Mutating a nanobody against HisIE

The target is histidine biosynthesis bifunctional protein HisIE: MNERLLPDGRMEAADARRQQPGAGRDGQPDAAELAEKIAWNEAGLVPVIVQDAVSKDVLMMAYMNRESLAKSLETGETWFWSRSRKELWHKGATSGHTQRIRSMHYDCDGDTLLVRVEQRGPACHTGKYSCFFNEVPLSEVGEQAAEADGDRFAALGKLETIIASRYQERPEGAYTTYLFDKGLDKILKKFGEEATEVVIAAKNGDNDELRSEVSDLIFHLMVLLRERGLPLDDVLGELKARYGKPTTNKMNR

The starting nanobody, numbered sequentially rather than by an antibody scheme, is: QVQLQESGGGLVQPGGSLRLSCSASGSIFGIEIMGWYRQALGKQRELVANIYSDGSTTYIDSVKGRFTISRDNAKNMVYLQMNSLKPEDTAVYFCNARKYNRDNFFDFENYWGQGTQVTVSS

Here is the predicted structure of the unmutated complex.
């Protein structure tokens, strides 16, 4: 059997995957395999959207070639191709404002990458956290021009970070200090109390109060997770695992 | 809002006793801690005693065994029984209530009374 590289440097798709086992890295894609799925432009480049993994802010856009893509996957930090300098570019190598890759996706046509990162310091050389700080006004009223910083899930990550800080620092007089100093039984009592209030608000059909009581419940749940040392990501991972599993065995029980 | 009203202060000889009272009114549901603080002339306000929603109490060392904090939930009253009073107990005594703050999950809402003067002098 004659398995060989194609003239453009890629393997046949099925054979390339079979040849990967000698790499030895679990869960990390072979850069050559990924490169074959990308629709490189005439200059051998792909545009890359860089997004904050927590806030979901779009931080910047840059370009990768095959070499910078391979380097990014190898190091776990973003490497780009500088079109102006015609060289590899390790984002943040001089400033220390590096970008640790949390995930990478390609779009439906394979002609754009989305890279989610843990951004160290500002992403923009101007000192702004995101390069997209110049607003184009679109609203005639102006009041609806949204700040670009938030997404709907960023609040949970920020809340977890603040609670972790409060757990360590124990500021005098703080409610969180009171909860952590009193310990697990107090935290559990508050959590159960808020859960009961959620039930009552739901039965009363009062969605304003329900919103408030659910917010109180979520807060105290996250305090409980911190007290037990259980990261929110572990809970989310459990939920994700259950979402994708086939249910036929459970239904046939 | 929570409104706190103290009473029971006064002038007393060393070794004497006073009982301070604090009445709580208004939106009192959600109060986690009631307490007494004191502020002597020229000094910072300091904790004296707390009573928690579970009935447990804490005291600063200088008043342990002499002062007792208690409450009557039916009347929304908190008391500080002060026995064996010393000149160094002379201060303005403030009632404090700490309530869960929906506007800032990380901090209490603090409510204070106007204070009541306790003077211990021979």
């Amino acid at each position: 059997m004659n398995e060989r590289l194609l003239p453009d440097g890629r393997m046949e798709a099925a054979d390339a995957r079979r040849q990967q086992p000698g790499a030895g890295r679990d869960g990390q894609p072979d850069a050559a395999e990924l490169a074959e799925k990308i629709a490189w432009n005439e200059a051998g480049l792909v545009p890359v959207i860089v997004q904050d993994a927590v806030s979901k802010d779009v931080l910047m856009m840059a370009y990768m070639n095959r070499e910078s893509l391979a380097k990014s996957l190898e190091t776990g930090e973003t490497w780009f191709w500088s079109r102006s300098r015609k060289e590899l570019w390790h984002k943040g190598a001089t400033s220390g404002h590096t970008q640790r890759i949390r995930s990478m996706h390609y779009d439906c046509d394979g002609d754009t990458l989305l890279v989610r990162v843990e951004q160290r310091g500002p992403a923009c050389h101007t000192g702004k956290y995101s390069c997209f700080f110049n607003e184009v006004p679109l609203s005639e009223v102006g009041e609806q021009a949204a700040e670009a910083d938030g997404d709907r899930f960023a609040a949970l990550g920020k809340l977890e970070t603040i609670i972790a800080s409060r757990y360590q620092e124990r500021p005098e007089g703080a409610y969180t200090t009171y909860l952590f100093d009193k310990g697990l039984d107090k935290i559990l009592k508050k959590f159960g109390e808020e859960a009961t209030e959620v039930v009552i608000a739901a039965k009363n059909g009062d969605n304003d109060e329900l919103r408030s009581e659910v917010s109180d419940l979520i807060f105290h749940l996250m305090v409980l997770l911190r007290e037990r040392g259980l990261p929110l990501d572990d809970v989310l991972g459990e939920l994700k695992a259950r979402y994708g599993k086939p249910t036929t065995n459970k239904m046939n029980r | 809002q929570v409104q706190l009203q103290e009473s029971g202060g006064g002038l007393v000889q060393p070794g004497g006793s006073l009982r301070l009272s604090c009445s709580a009114s208004g939106s009192i549901f959600g109060i986690e801690i009631m307490g007494w603080y004191r502020q002597a002339l020229g000094k910072q306000r300091e904790l004296v005693a707390n009573i928690y929603s579970d009935g447990s109490t804490t005291y600063i060392d200088s008043v342990k065994g002499r002062f007792t904090i208690s409450r009557d939930n039916a009347k929304n009253m908190v008391y500080l029984q002060m026995n064996s009073l010393k000149p160094e107990d002379t201060a303005v005594y403030f009632c404090n209530a700490r309530k869960y703050n929906r506007d800032n999950f990380f901090d209490f809402e603090n409510y204070w009374g106007q204070g009541t003067q306790v003077t211990v002098s021979s």

All structures and binding effects described here are computed predictions, not laboratory measurements.

The first variant is R102H, in the binder's CDR3 loop, where arginine forms salt bridges with the target's E209, E213 and D216. It performs about the same in silico, so the starting sequence remains the working design. Histidine keeps only a hydrogen bond to D216, which suggests that the salt bridges add little net benefit, as is common for charges exposed to water.

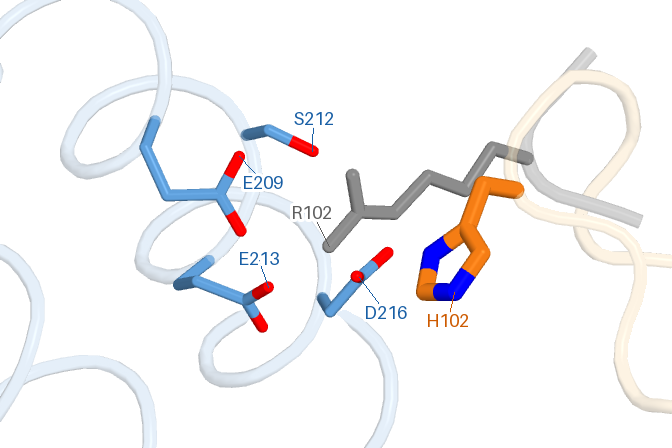
R102H beside target E209, S212, E213 and D216, with the old side chain gray, the new one orange and target residues blue. Dashes in these pictures mark polar contacts in a single prediction; the discussion ignores those that don't recur across predictions.

In CDR2, S53G removes a serine that hydrogen-bonds to the target's K186. Predicted binding is essentially unchanged, and the mutation is not kept. Glycine makes no steady contact, so that hydrogen bond appears dispensable.

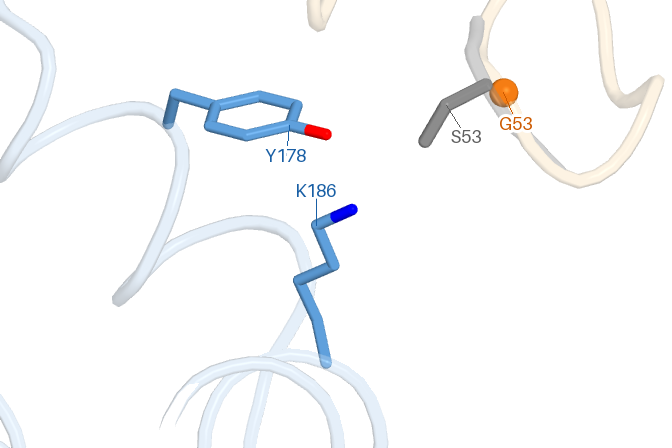
S53G near target Y178 and K186.

F108Y adds a hydroxyl to a CDR3 phenylalanine resting against target A174, Y175 and Y178. The variant underperforms badly in silico. No reliable bound arrangement emerges, so there are no new contacts to inspect. The site may lack either room for the hydroxyl or a partner to replace the water it would shed.

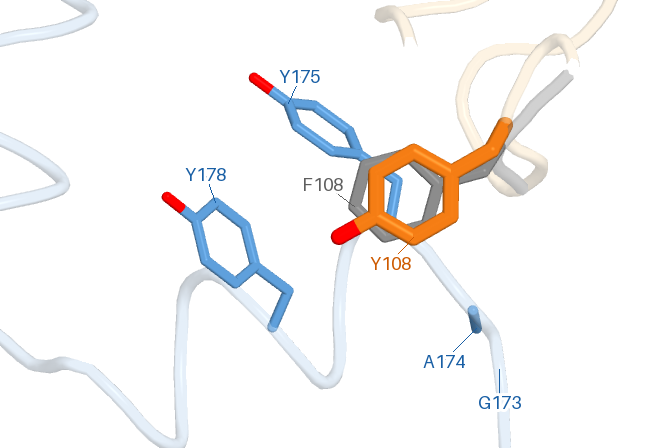
F108Y with target G173, A174, Y175 and Y178.

F106N changes a CDR3 residue that nestles among target L159, I162, R166, T176 and F219, while its backbone hydrogen-bonds to R166 and the backbone of Y175. This mutation is predicted to weaken binding greatly. The binder's position becomes uncertain, probably because a small polar amide cannot fill a largely hydrophobic pocket.

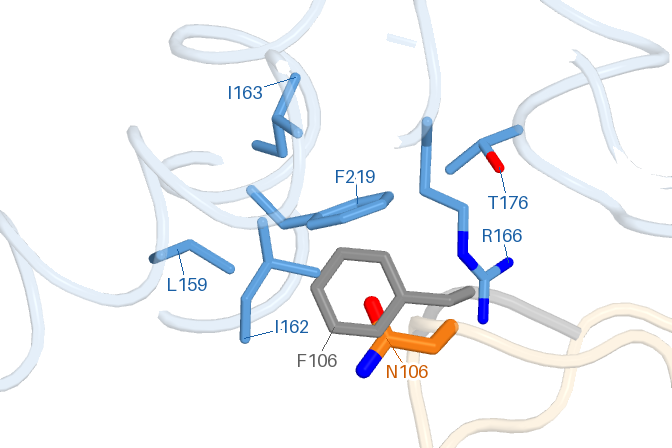
F106N, laid onto the working design's pose, with target L159, I162, I163, R166, T176 and F219.

S53A replaces the CDR2 serine's link to target K186 with a plain methyl side chain. The modelled interaction is about as strong as before, and serine stays. Like glycine, alanine has no lasting contact, further evidence that a small residue can do without the hydroxyl here.

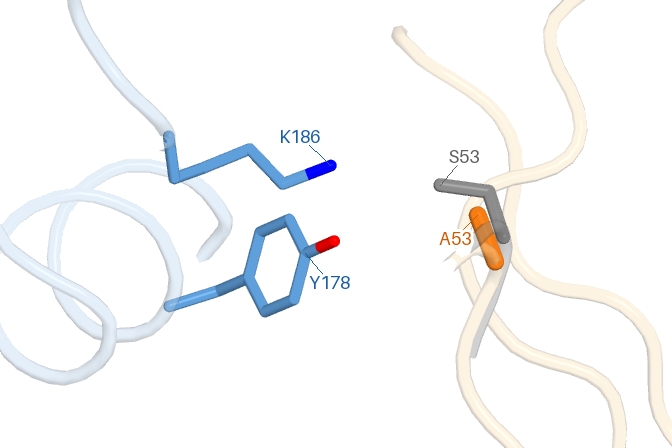
S53A near target Y178 and K186.

Y100P alters a CDR3 tyrosine that lies against target Y175, D216 and H220 and hydrogen-bonds to D216. The variant outperforms the starting sequence in silico and becomes the working design. Proline touches only Y175, and the binder's E32 stops packing against target K190, so added contact cannot explain the gain. Proline restricts the backbone and may hold the loop in a suitable shape, or it may relieve crowding.

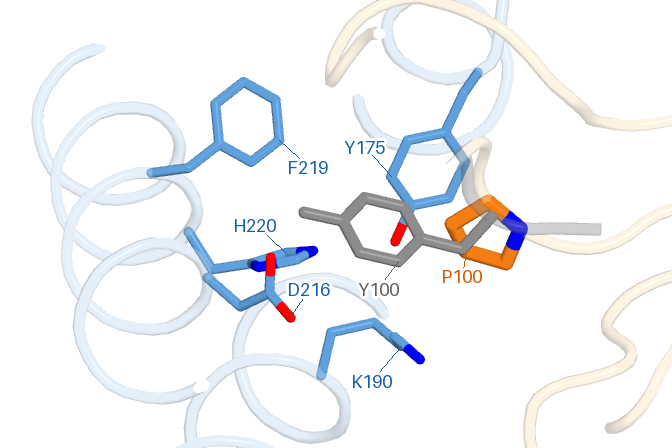
Y100P with target Y175, K190, D216, F219 and H220.

F106K puts a flexible, positive side chain in place of the ring occupying the target pocket around L159, I162 and F219. It is expected to reduce affinity and is dropped. Lysine retains backbone hydrogen bonds and leans on I162 and R166, but no longer packs against L159, T176 or F219. Poorer filling of the pocket and repulsion from R166 are the likely costs.

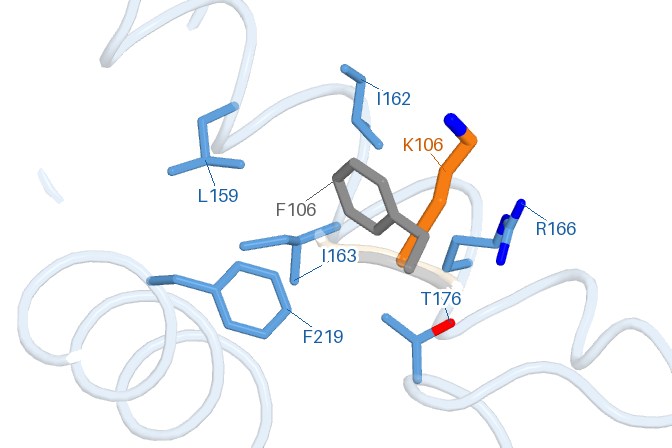
F106K among target L159, I162, I163, R166, T176 and F219.

With P100W, the proline touching target Y175 becomes a bulky tryptophan. The modelled interaction gets weaker, so proline stays. Tryptophan reaches Y175, D216, F219 and H220, yet both aromatic residues tried here fare worse than proline. Loop shape or compactness seems to matter more than the amount of surface touched.

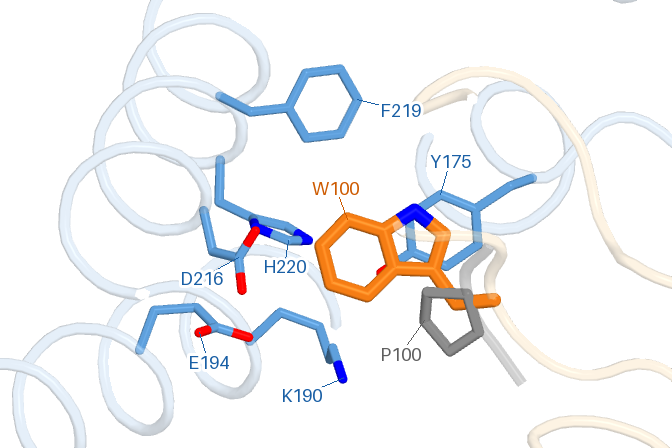
P100W with target Y175, K190, E194, D216, F219 and H220.

D107E lengthens a CDR3 aspartate that only grazes target R166, A174 and Y175. The mutation is predicted to strengthen binding and joins Y100P in the working design. Glutamate forms a salt bridge with R166, and the neighbouring F106 gains a backbone hydrogen bond with target T176. The extra methylene probably brings the same negative charge within reach of the arginine.

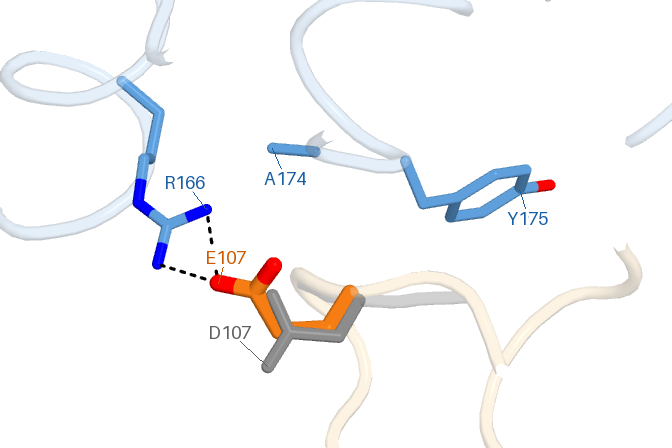
D107E beside target R166, A174 and Y175.

Back in CDR2, D54Y replaces an aspartate that forms a salt bridge with target K182. This variant underperforms the working design in silico. Tyrosine instead packs against and hydrogen-bonds to target K189, while the binder's S56 loses its hydrogen bond to K182. The new contacts apparently do not repay the loss of both links to that lysine.

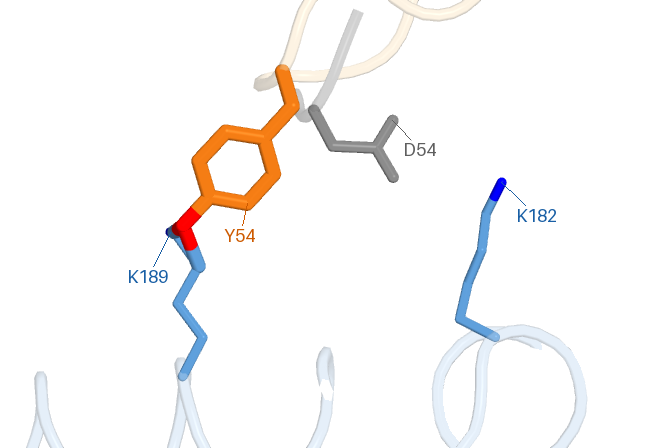
D54Y with target K182 and K189.

S56R changes the CDR2 serine that hydrogen-bonds to the same target K182. Affinity is expected to fall, and serine is retained. The hydrogen bond disappears and arginine sets a positive charge near the lysine, which likely repels it.

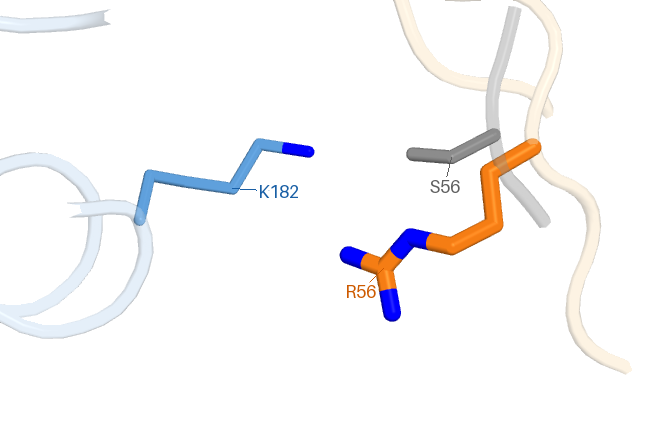
S56R beside target K182.

F106Y adds a hydroxyl to the ring seated among target L159, I162, R166, T176 and F219. The modelled interaction gets much weaker. Tyrosine sits elsewhere, against Y175, D216 and F219, with a hydrogen bond to D216 and none of the former backbone bonds. The binder's F105 leaves target S215 and takes up contact with L159 and I162. The pocket seems to reject the polar tip, rearranging the loop.

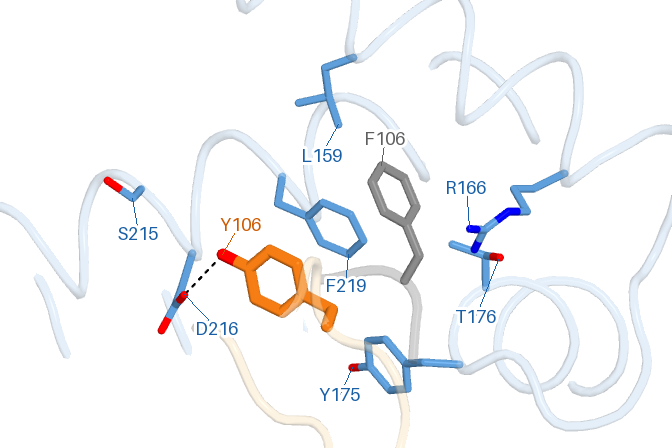
F106Y with target L159, R166, Y175, T176, S215, D216 and F219.

N110H changes a CDR3 asparagine with no steady target contact. It is expected to enhance affinity, so the working design now carries Y100P, D107E and N110H. Histidine makes no steady contact either, although the binder's R102 recovers a salt bridge with target E209 that had lapsed along the way. An indirect effect on the loop is possible, but the contacts do not establish the cause, especially as R102H made little difference.

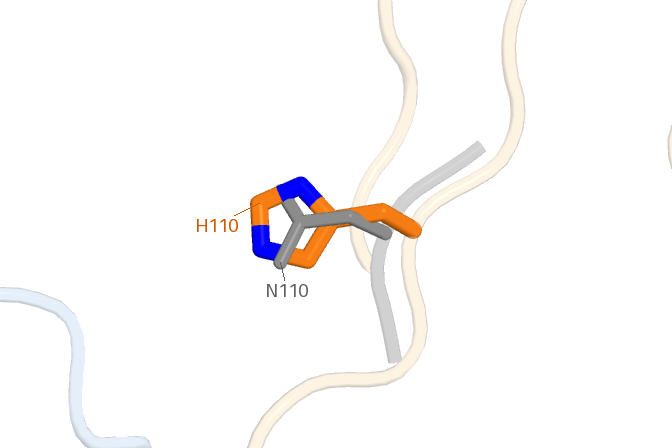
N110H, with no target residue close enough to be drawn.

F106Y is now tried alongside H110, again replacing the phenylalanine in the target's L159, I162 and F219 pocket. Binding is predicted to weaken sharply. As before, tyrosine moves to Y175, D216 and F219, and the binder's F105 picks up L159 and I162. The binder's R102 also trades target E209 and S212 for D216. Seeing the displacement in both backgrounds supports the idea that the hydroxyl suits this pocket poorly.

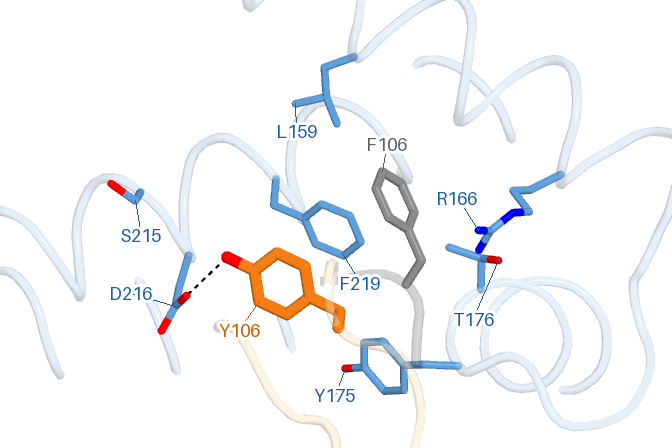
F106Y in the H110 background, with target L159, R166, Y175, T176, S215, D216 and F219.

E107Y exchanges the glutamate paired with target R166 for a neutral aromatic residue. It underperforms by a wide margin in silico, and glutamate stays. Tyrosine hydrogen-bonds to R166, while the binder's F106 gains contact with target I163 and its R102 loses the bond to target S212. A neutral hydrogen bond seems a poor substitute for a well-placed charge, and the added bulk may also disturb the loop.

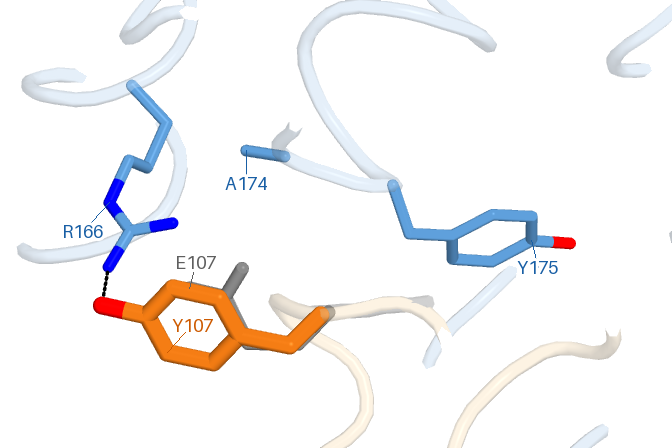
E107Y beside target R166, A174 and Y175.

F108L substitutes a smaller hydrophobic side chain for the ring lying against target A174, Y175 and Y178. The modelled interaction gets weaker, and the mutation is discarded. Leucine keeps A174 and Y175 but misses Y178, and the binder's R102 loses its salt bridge with target E209. Taken with F108Y, this suggests a site that needs the reach of a ring without a polar tip.

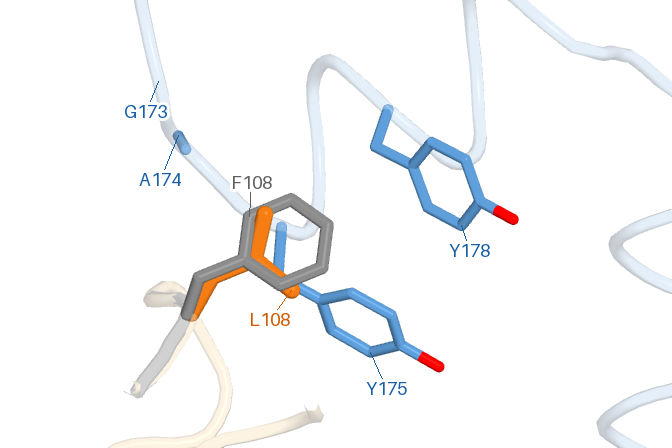
F108L with target G173, A174, Y175 and Y178.

The best design overall carries Y100P, D107E and N110H. It far outperforms the starting nanobody in silico, although its predicted interface is only moderately confident. Its sequence is: QVQLQESGGGLVQPGGSLRLSCSASGSIFGIEIMGWYRQALGKQRELVANIYSDGSTTYIDSVKGRFTISRDNAKNMVYLQMNSLKPEDTAVYFCNARKPNRDNFFEFEHYWGQGTQVTVSS

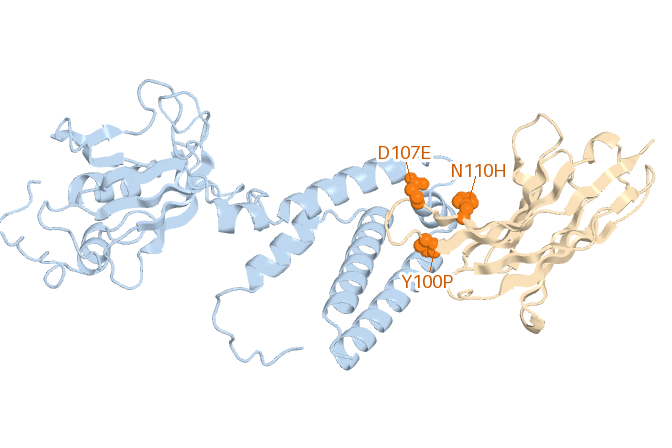
The final complex, with the target pale blue, the binder pale orange and the side chains that differ from the start shown as orange spheres.

The predictions favor a binder anchored by two CDR3 phenylalanines. F106 fills the target pocket of L159, I162, R166, T176 and F219 and makes backbone hydrogen bonds to R166 and Y175, while F108 spans target A174, Y175 and Y178. Polar or charged replacements at 106 are best avoided, as are tyrosine and leucine at 108. Between the two rings, position 107 favors glutamate, which is both acidic and long enough to pair with target R166. Position 100 favors compact proline over a large aromatic residue, and 110 favors histidine over asparagine for reasons that remain unclear.

In CDR2, the models favor meeting target K182 with acidic D54 and small, polar S56, without losing the acid or adding a positive charge. Binder positions 53 and 102 tolerate the replacements tried. The binder's E32, I33 and Y52 around target Y178, and its F105 against target S215 and F219, also line the interface, but they were never mutated, so their importance is untested.